# Side-chain changes in a minibinder against a ribbon-helix-helix antitoxin

The starting design was a 76-residue minibinder that laid its first and third helices across a largely helical surface of its target, a ribbon-helix-helix domain antitoxin from the Terrabacteria group.

Target sequence: MTDYKETKEMTIESFQDFTEEGFTTSQALAAALEDCAVFMKKSETNFAGATIALSLIGLDNGLFPDYLEYLLKKVEKLSLSDDIKKDMDKVNTMLTAGDFSVEEDPKYLERVKLIFDE

Starting binder sequence: MPLSLREEFRRLKALAEEALRYLRRLIRENGGKEIAAEEKLKEFYRENAGRFGIEPSEDSDAYRVVKIRVMLRLRQ

In silico complex, binder last:
Amino acid sequence: MTDYKETKEMTIESFQDFTEEGFTTSQALAAALEDCAVFMKKSETNFAGATIALSLIGLDNGLFPDYLEYLLKKVEKLSLSDDIKKDMDKVNTMLTAGDFSVEEDPKYLERVKLIFDE
Amino acid sequence: MPLSLREEFRRLKALAEEALRYLRRLIRENGGKEIAAEEKLKEFYRENAGRFGIEPSEDSDAYRVVKIRVMLRLRQ
């Protein structure tokens, strides 16, 4: 199992942990992001894997929070392997289709920026 | 040998579970009244993180993971 694939699986597991505790999709996405920050900061592969996994989960549920847009823009600036590029294409296709609600929380977005601005 | 990411994450989840059980017990023993939960969590983290191979620094991302898992679930 590649580091990218393992990171995606760990992120999905984190999201599932929170939904099993009764959190909404919106709450579980944010909680999973903060859970995964510990490994997202270790490498660009981990950062991409977690960000893409959360984005796909949100889009599959018709939801795309502003902080994921911020994080995806950072992924787009990375030099990515072919498997990561393929998943980014899937995310961008879903974003172009537009079948989702945008969630805006400027206060939480600022917290996310503080977590990852080092 | 450095720990795998999955093992490191598993250890963080285990520490959070122990911390949550500890804080729930403290609240119950204090008649359900609000205690200084975050301060008690910091104390627990400092004293116990090492048992899980986790850095005991409260300024770490590891502490953020533990805090999120404990404090959000403590309200439930």

On binder helix 1, L5 and F9 rested against target M10 and F39, while R6 and K13 met acidic residues. Along helix 3, binder D61, R69 and R73 formed salt bridges, and V65, I68 and L72 supplied nonpolar contact. All structures and binding changes described here were computed, and none was checked by experiment.

## 1. F9A+R64M

The modelled interface deteriorated with F9A+R64M. Binder F9 had lain among target M10, S14, D35 and F39, and R64 against target I115, near the like-charged K41. The candidate could not be placed reliably, so lost aromatic packing was only a possible cause.

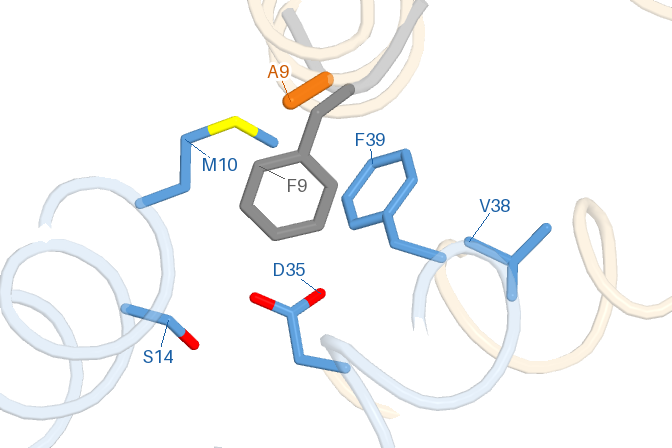
F9A beside target M10, D35 and F39, with the old side chain gray, the new one orange and target residues blue. Only one of the repeated predictions is pictured each time, with dashes for its possible hydrogen bonds; the text goes by what most predictions agree on, which may be fewer bonds.

## 2. F9W+V65K

F9W+V65K made the modelled interface deteriorate. It enlarged the ring facing target M10 and F39 and put a charge where valine had met target D35 and V38. Either might have fitted poorly, but no dependable binding geometry emerged to distinguish them.

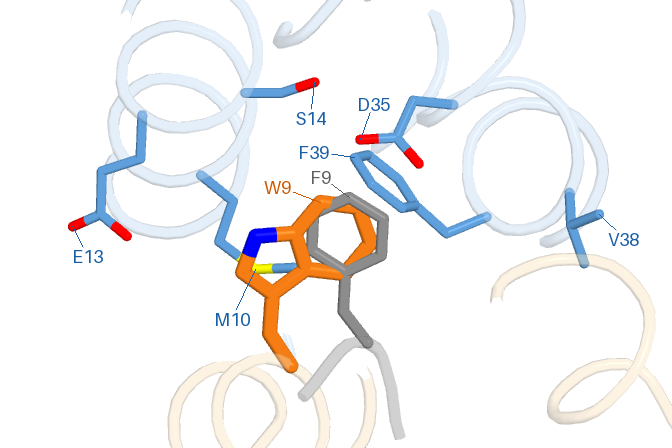
F9W near target M10, S14, D35 and F39.

## 3. K13Q+V65L

With K13Q+V65L, the modelled interface deteriorated. Glutamine lacked the charge that had paired with target D17, and leucine added bulk beside target D35 and V38. The binder's placement was uncertain, leaving its new contacts unknown.

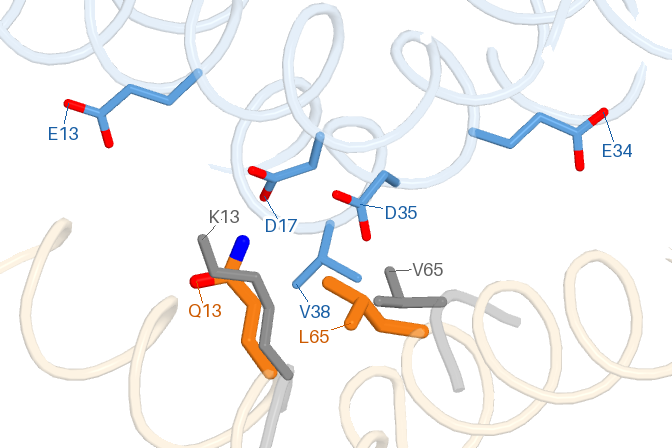
V65L and K13Q with target D17, D35 and V38.

## 4. R6N

R6N left the modelled interface about as favorable as before. Arginine's salt bridges to target E6, E9 and E13 gave way to packing and a backbone hydrogen bond with E6. Binder L5 also bonded to target E6, and binder K13 reached target E13, perhaps compensating. The starting design remained the current lead.

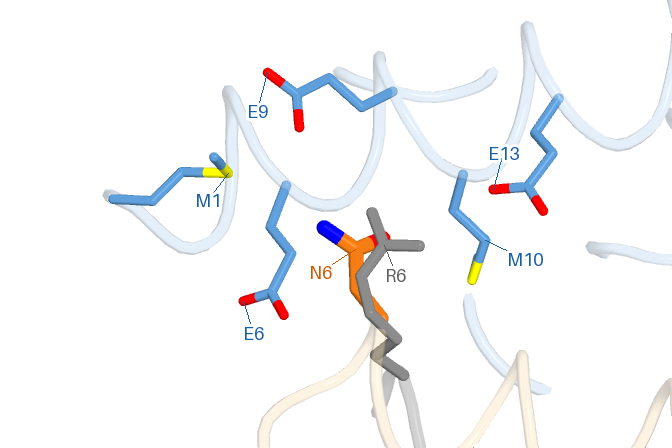
R6N facing target E6, E9 and E13.

## 5. E8W+K13G

The modelled interface deteriorated sharply with E8W+K13G. The pair removed the charges that had bridged to target K42 and D17, and glycine may have loosened helix 1. Without a trustworthy model of the complex, these effects could not be weighed.

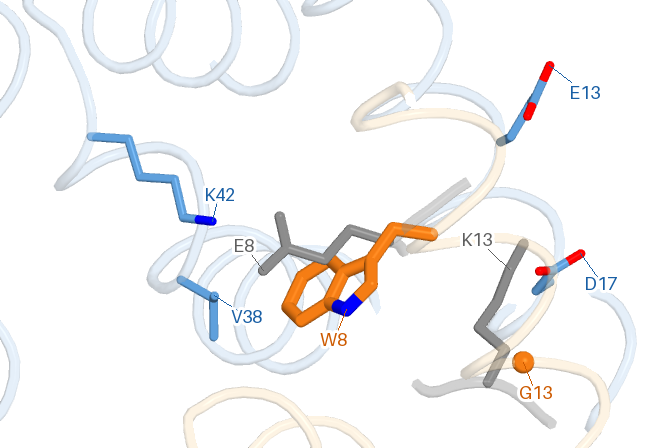
E8W and K13G near target D17 and K42.

## 6. F9R

F9R improved the modelled interface and became the current lead. Arginine gave up the ring's contacts with target S14 and F39, but stayed against target M10, hydrogen-bonded to its backbone and formed a salt bridge with target D35. A long chain with a positive tip apparently suited this partly nonpolar, partly acidic site.

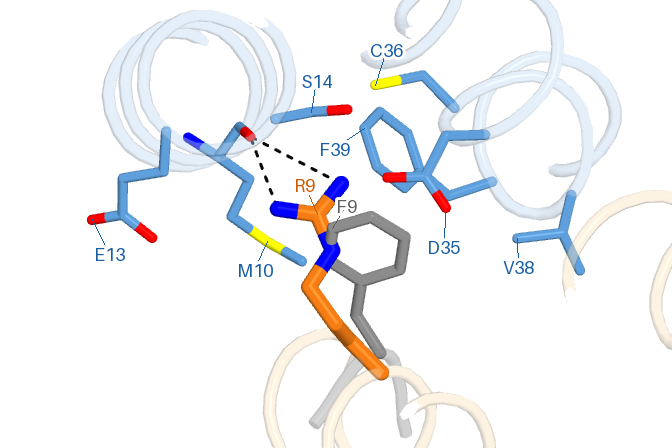
F9R among target M10, S14, D35 and F39.

## 7. L5M

Adding L5M made little difference to the modelled interface, and the candidate was set aside. Methionine kept leucine's contacts with target M10 and F39 and traded target K42 for E6, consistent with an even exchange of hydrophobic side chains.

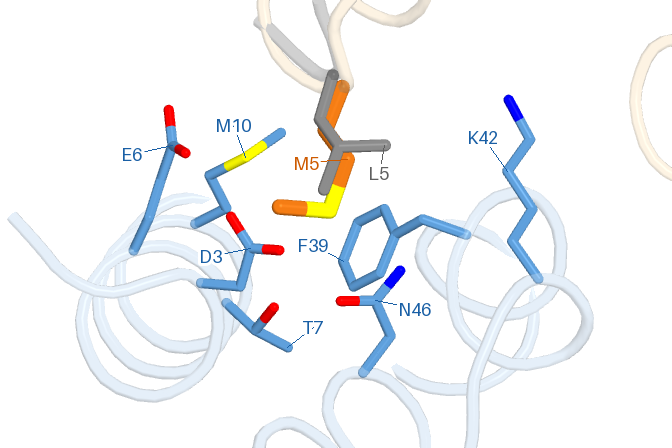
L5M beside target E6, M10, F39 and K42.

## 8. L12A

The modelled interface improved with L12A, which joined F9R in the current lead. This helix 1 leucine had only grazed target V38, and alanine made no lasting contact. Binder R9 moved its hydrogen bond from the backbone of target M10 to that of D35 and reached target F39, while binder D61 replaced E8 as the partner of target K42. The smaller residue may have let its neighbors settle.

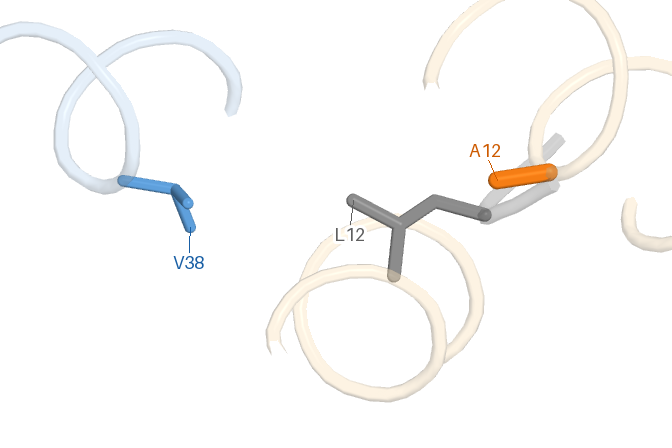
L12A opposite target V38.

## 9. L5M+L20F

Together, L5M+L20F improved the modelled interface, and both were carried forward. Methionine touched target T2, M10 and F39 just as leucine had, and position 20, further along helix 1, held no persistent target contact before or after. Binder L72 newly reached target F18. L5M had been neutral before L12A, hinting at an indirect role for F20, but L20F was never tested alone.

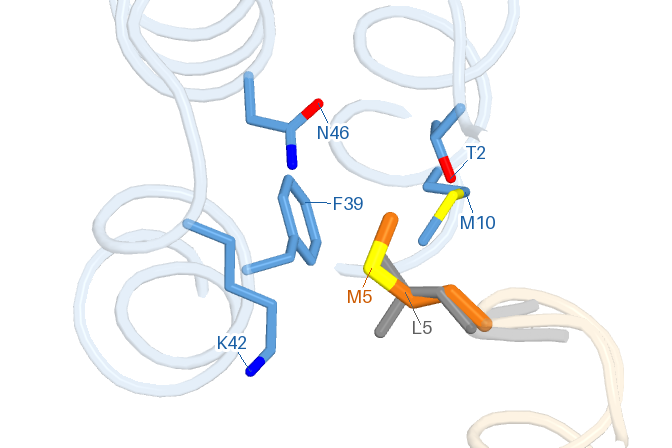
L5M with target T2, M10 and F39.

## 10. R69N

R69N caused the modelled interface to deteriorate. Arginine had formed salt bridges with target D17 and D35, whereas the short, neutral asparagine only hydrogen-bonded to D35. Binder L72 also left target F23. A new bridge from binder K13 to target D35 seemingly could not make up the loss.

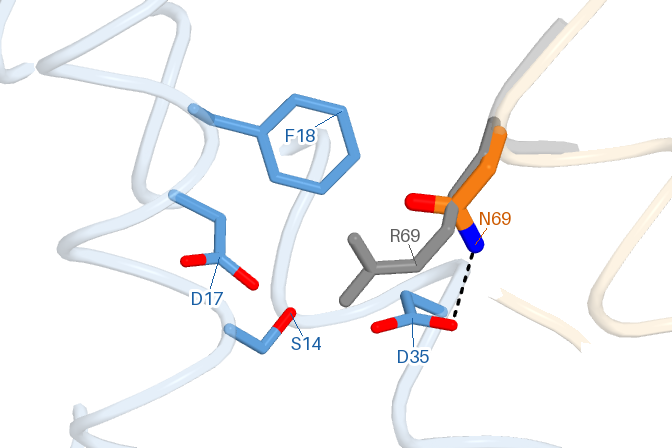
R69N near target D17, F18 and D35.

## 11. R69M+L72F

A large deterioration of the modelled interface followed R69M+L72F. Methionine lay against target F18 and E21 instead of pairing with D17 and D35. Phenylalanine kept target F23 and A31, lost F18 and gained A30 and E34. The binder shifted, and its M5 parted from target T2 and M10. Lost charge probably contributed, as with R69N, though the ring's share was unresolved.

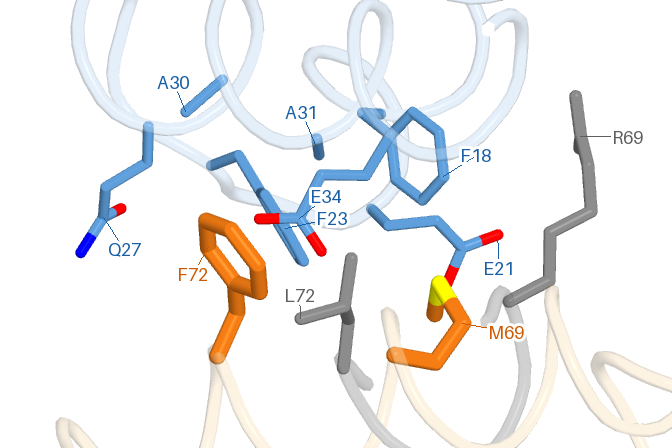
L72F and R69M among target F18, E21, F23 and A31.

## 12. M5F

The modelled interface deteriorated under M5F. The ring retained target M10 and F39 but exchanged T2 for K42, and binder R6 gained a salt bridge to target E6. These contacts did not clearly explain the result; a rigid ring may have fitted less well than leucine or methionine.

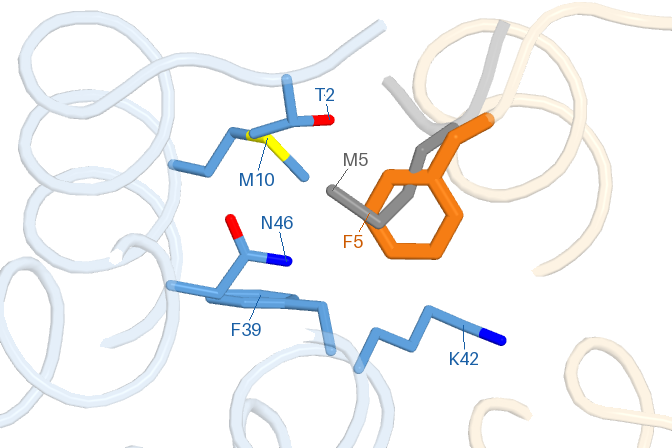
M5F beside target T2, M10, F39 and K42.

## 13. E47K

With E47K the modelled interface was essentially unchanged, and the mutation was not kept. Neither side chain at this helix 2 position engaged the target consistently, which probably explained why charge reversal mattered so little.

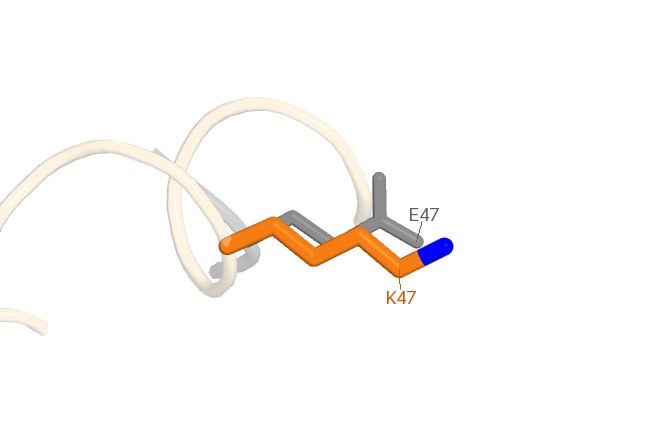
E47K, with no target residue near enough to draw.

## 14. D61G

D61G led the modelled interface to deteriorate. Aspartate had leaned on target V38 and paired with target K42, while glycine merely brushed V38. The missing salt bridge was a plausible cause, possibly alongside greater flexibility in helix 3.

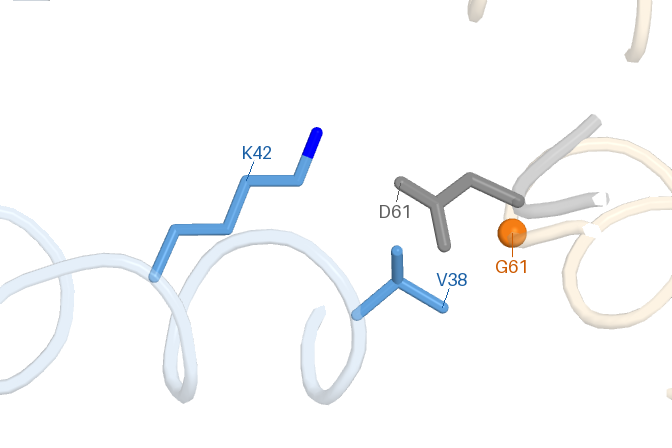
D61G facing target V38 and K42.

## 15. M5V+I68Y

With M5V+I68Y, the modelled interface deteriorated markedly. The shorter valine kept target M10 and F39 but lost T2, and tyrosine met target A31 and E34 where isoleucine had met E34 and D35. Binder R9 gained a bridge to target D17 but lost its bond to the D35 backbone, and binder R6 separated from target E9. Neither mutation could be blamed individually.

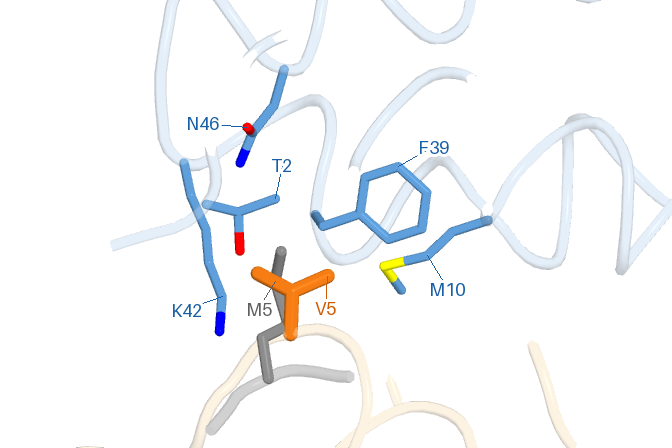
M5V near target T2, M10 and F39.

## 16. R6G

The modelled interface deteriorated after R6G. Arginine had touched target E6 and M10 and bridged to E9 and E13; glycine sustained none of this. Since asparagine had been tolerated earlier, lost packing or helix stability seemed a likelier cause than charge alone.

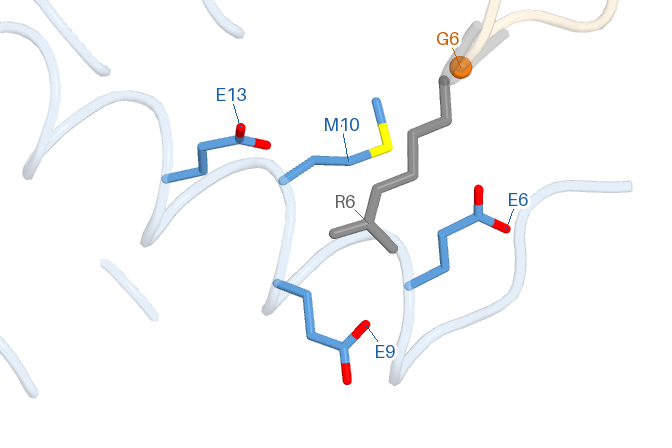
R6G opposite target E6, E9, M10 and E13.

## 17. R6L+R9Y

R6L+R9Y held the modelled interface roughly level, so the current lead stood. Leucine lost the salt bridges but lay along target E6, E9 and M10, with a backbone hydrogen bond to E6. Tyrosine fitted against target M10, D35 and F39 and hydrogen-bonded to S14 and D35. Packing and neutral hydrogen bonds appeared to stand in for the charges.

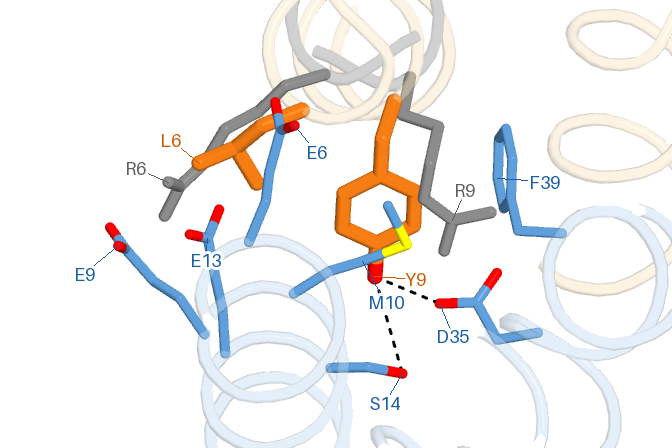
R9Y and R6L with target E6, M10, S14, D35 and F39.

## 18. D61L

D61L made the modelled interface deteriorate severely. Leucine preserved contact with target V38 but could not pair with target K42. Together with D61G, this suggested that the negative charge mattered, although the contacts did not explain why leucine cost more than glycine.

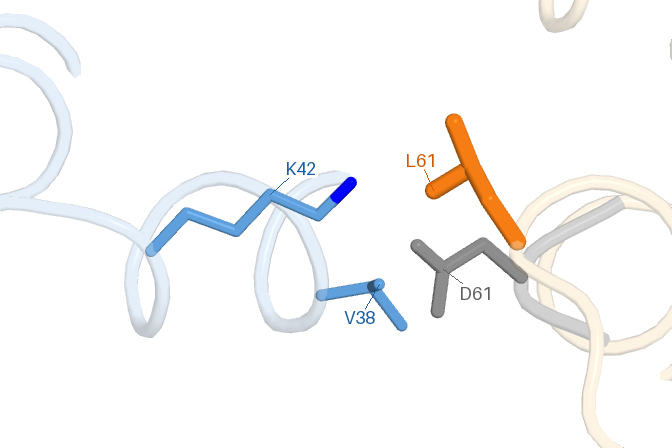
D61L beside target V38 and K42.

## The final design and the target's preferences

The best design carried L5M+F9R+L12A+L20F. Its interface was modelled with confidence and was predicted to be far better than that of the starting design.

Final binder sequence: MPLSMREERRRAKALAEEAFRYLRRLIRENGGKEIAAEEKLKEFYRENAGRFGIEPSEDSDAYRVVKIRVMLRLRQ

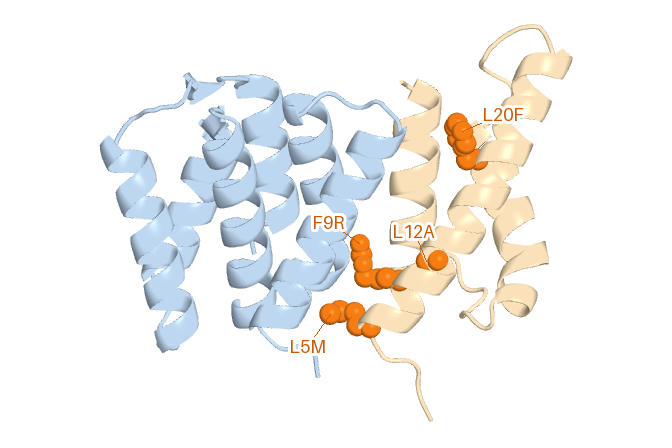
The final complex, with the target pale blue, the binder pale orange and side chains that differ from the start as orange spheres.

The predictions favored a binder that matched the target's charges from helices 1 and 3: arginine at position 9 against target D35, arginine at 69 against target D17 and D35, and aspartate at 61 against target K42. Binder K13 and R73 also paired with target D17 and E21, though neither was varied alone. Position 6 tolerated asparagine, or leucine when accompanied by tyrosine at 9.

Around these charges, the models favored methionine or leucine at binder position 5 against target M10 and F39, and a small residue at 12. Binder I68 stayed beside target E34 and D35, and binder L72 beside target F18, F23 and A31, while phenylalanine at 20 was supported only together with L5M. The predictions disfavored glycine at 6, phenylalanine at 5 and loss of charge at 61 or 69. Aromatic residues at 68 or 72 and replacements at 13 or 65 also fared poorly, but only paired mutations supported those cautions.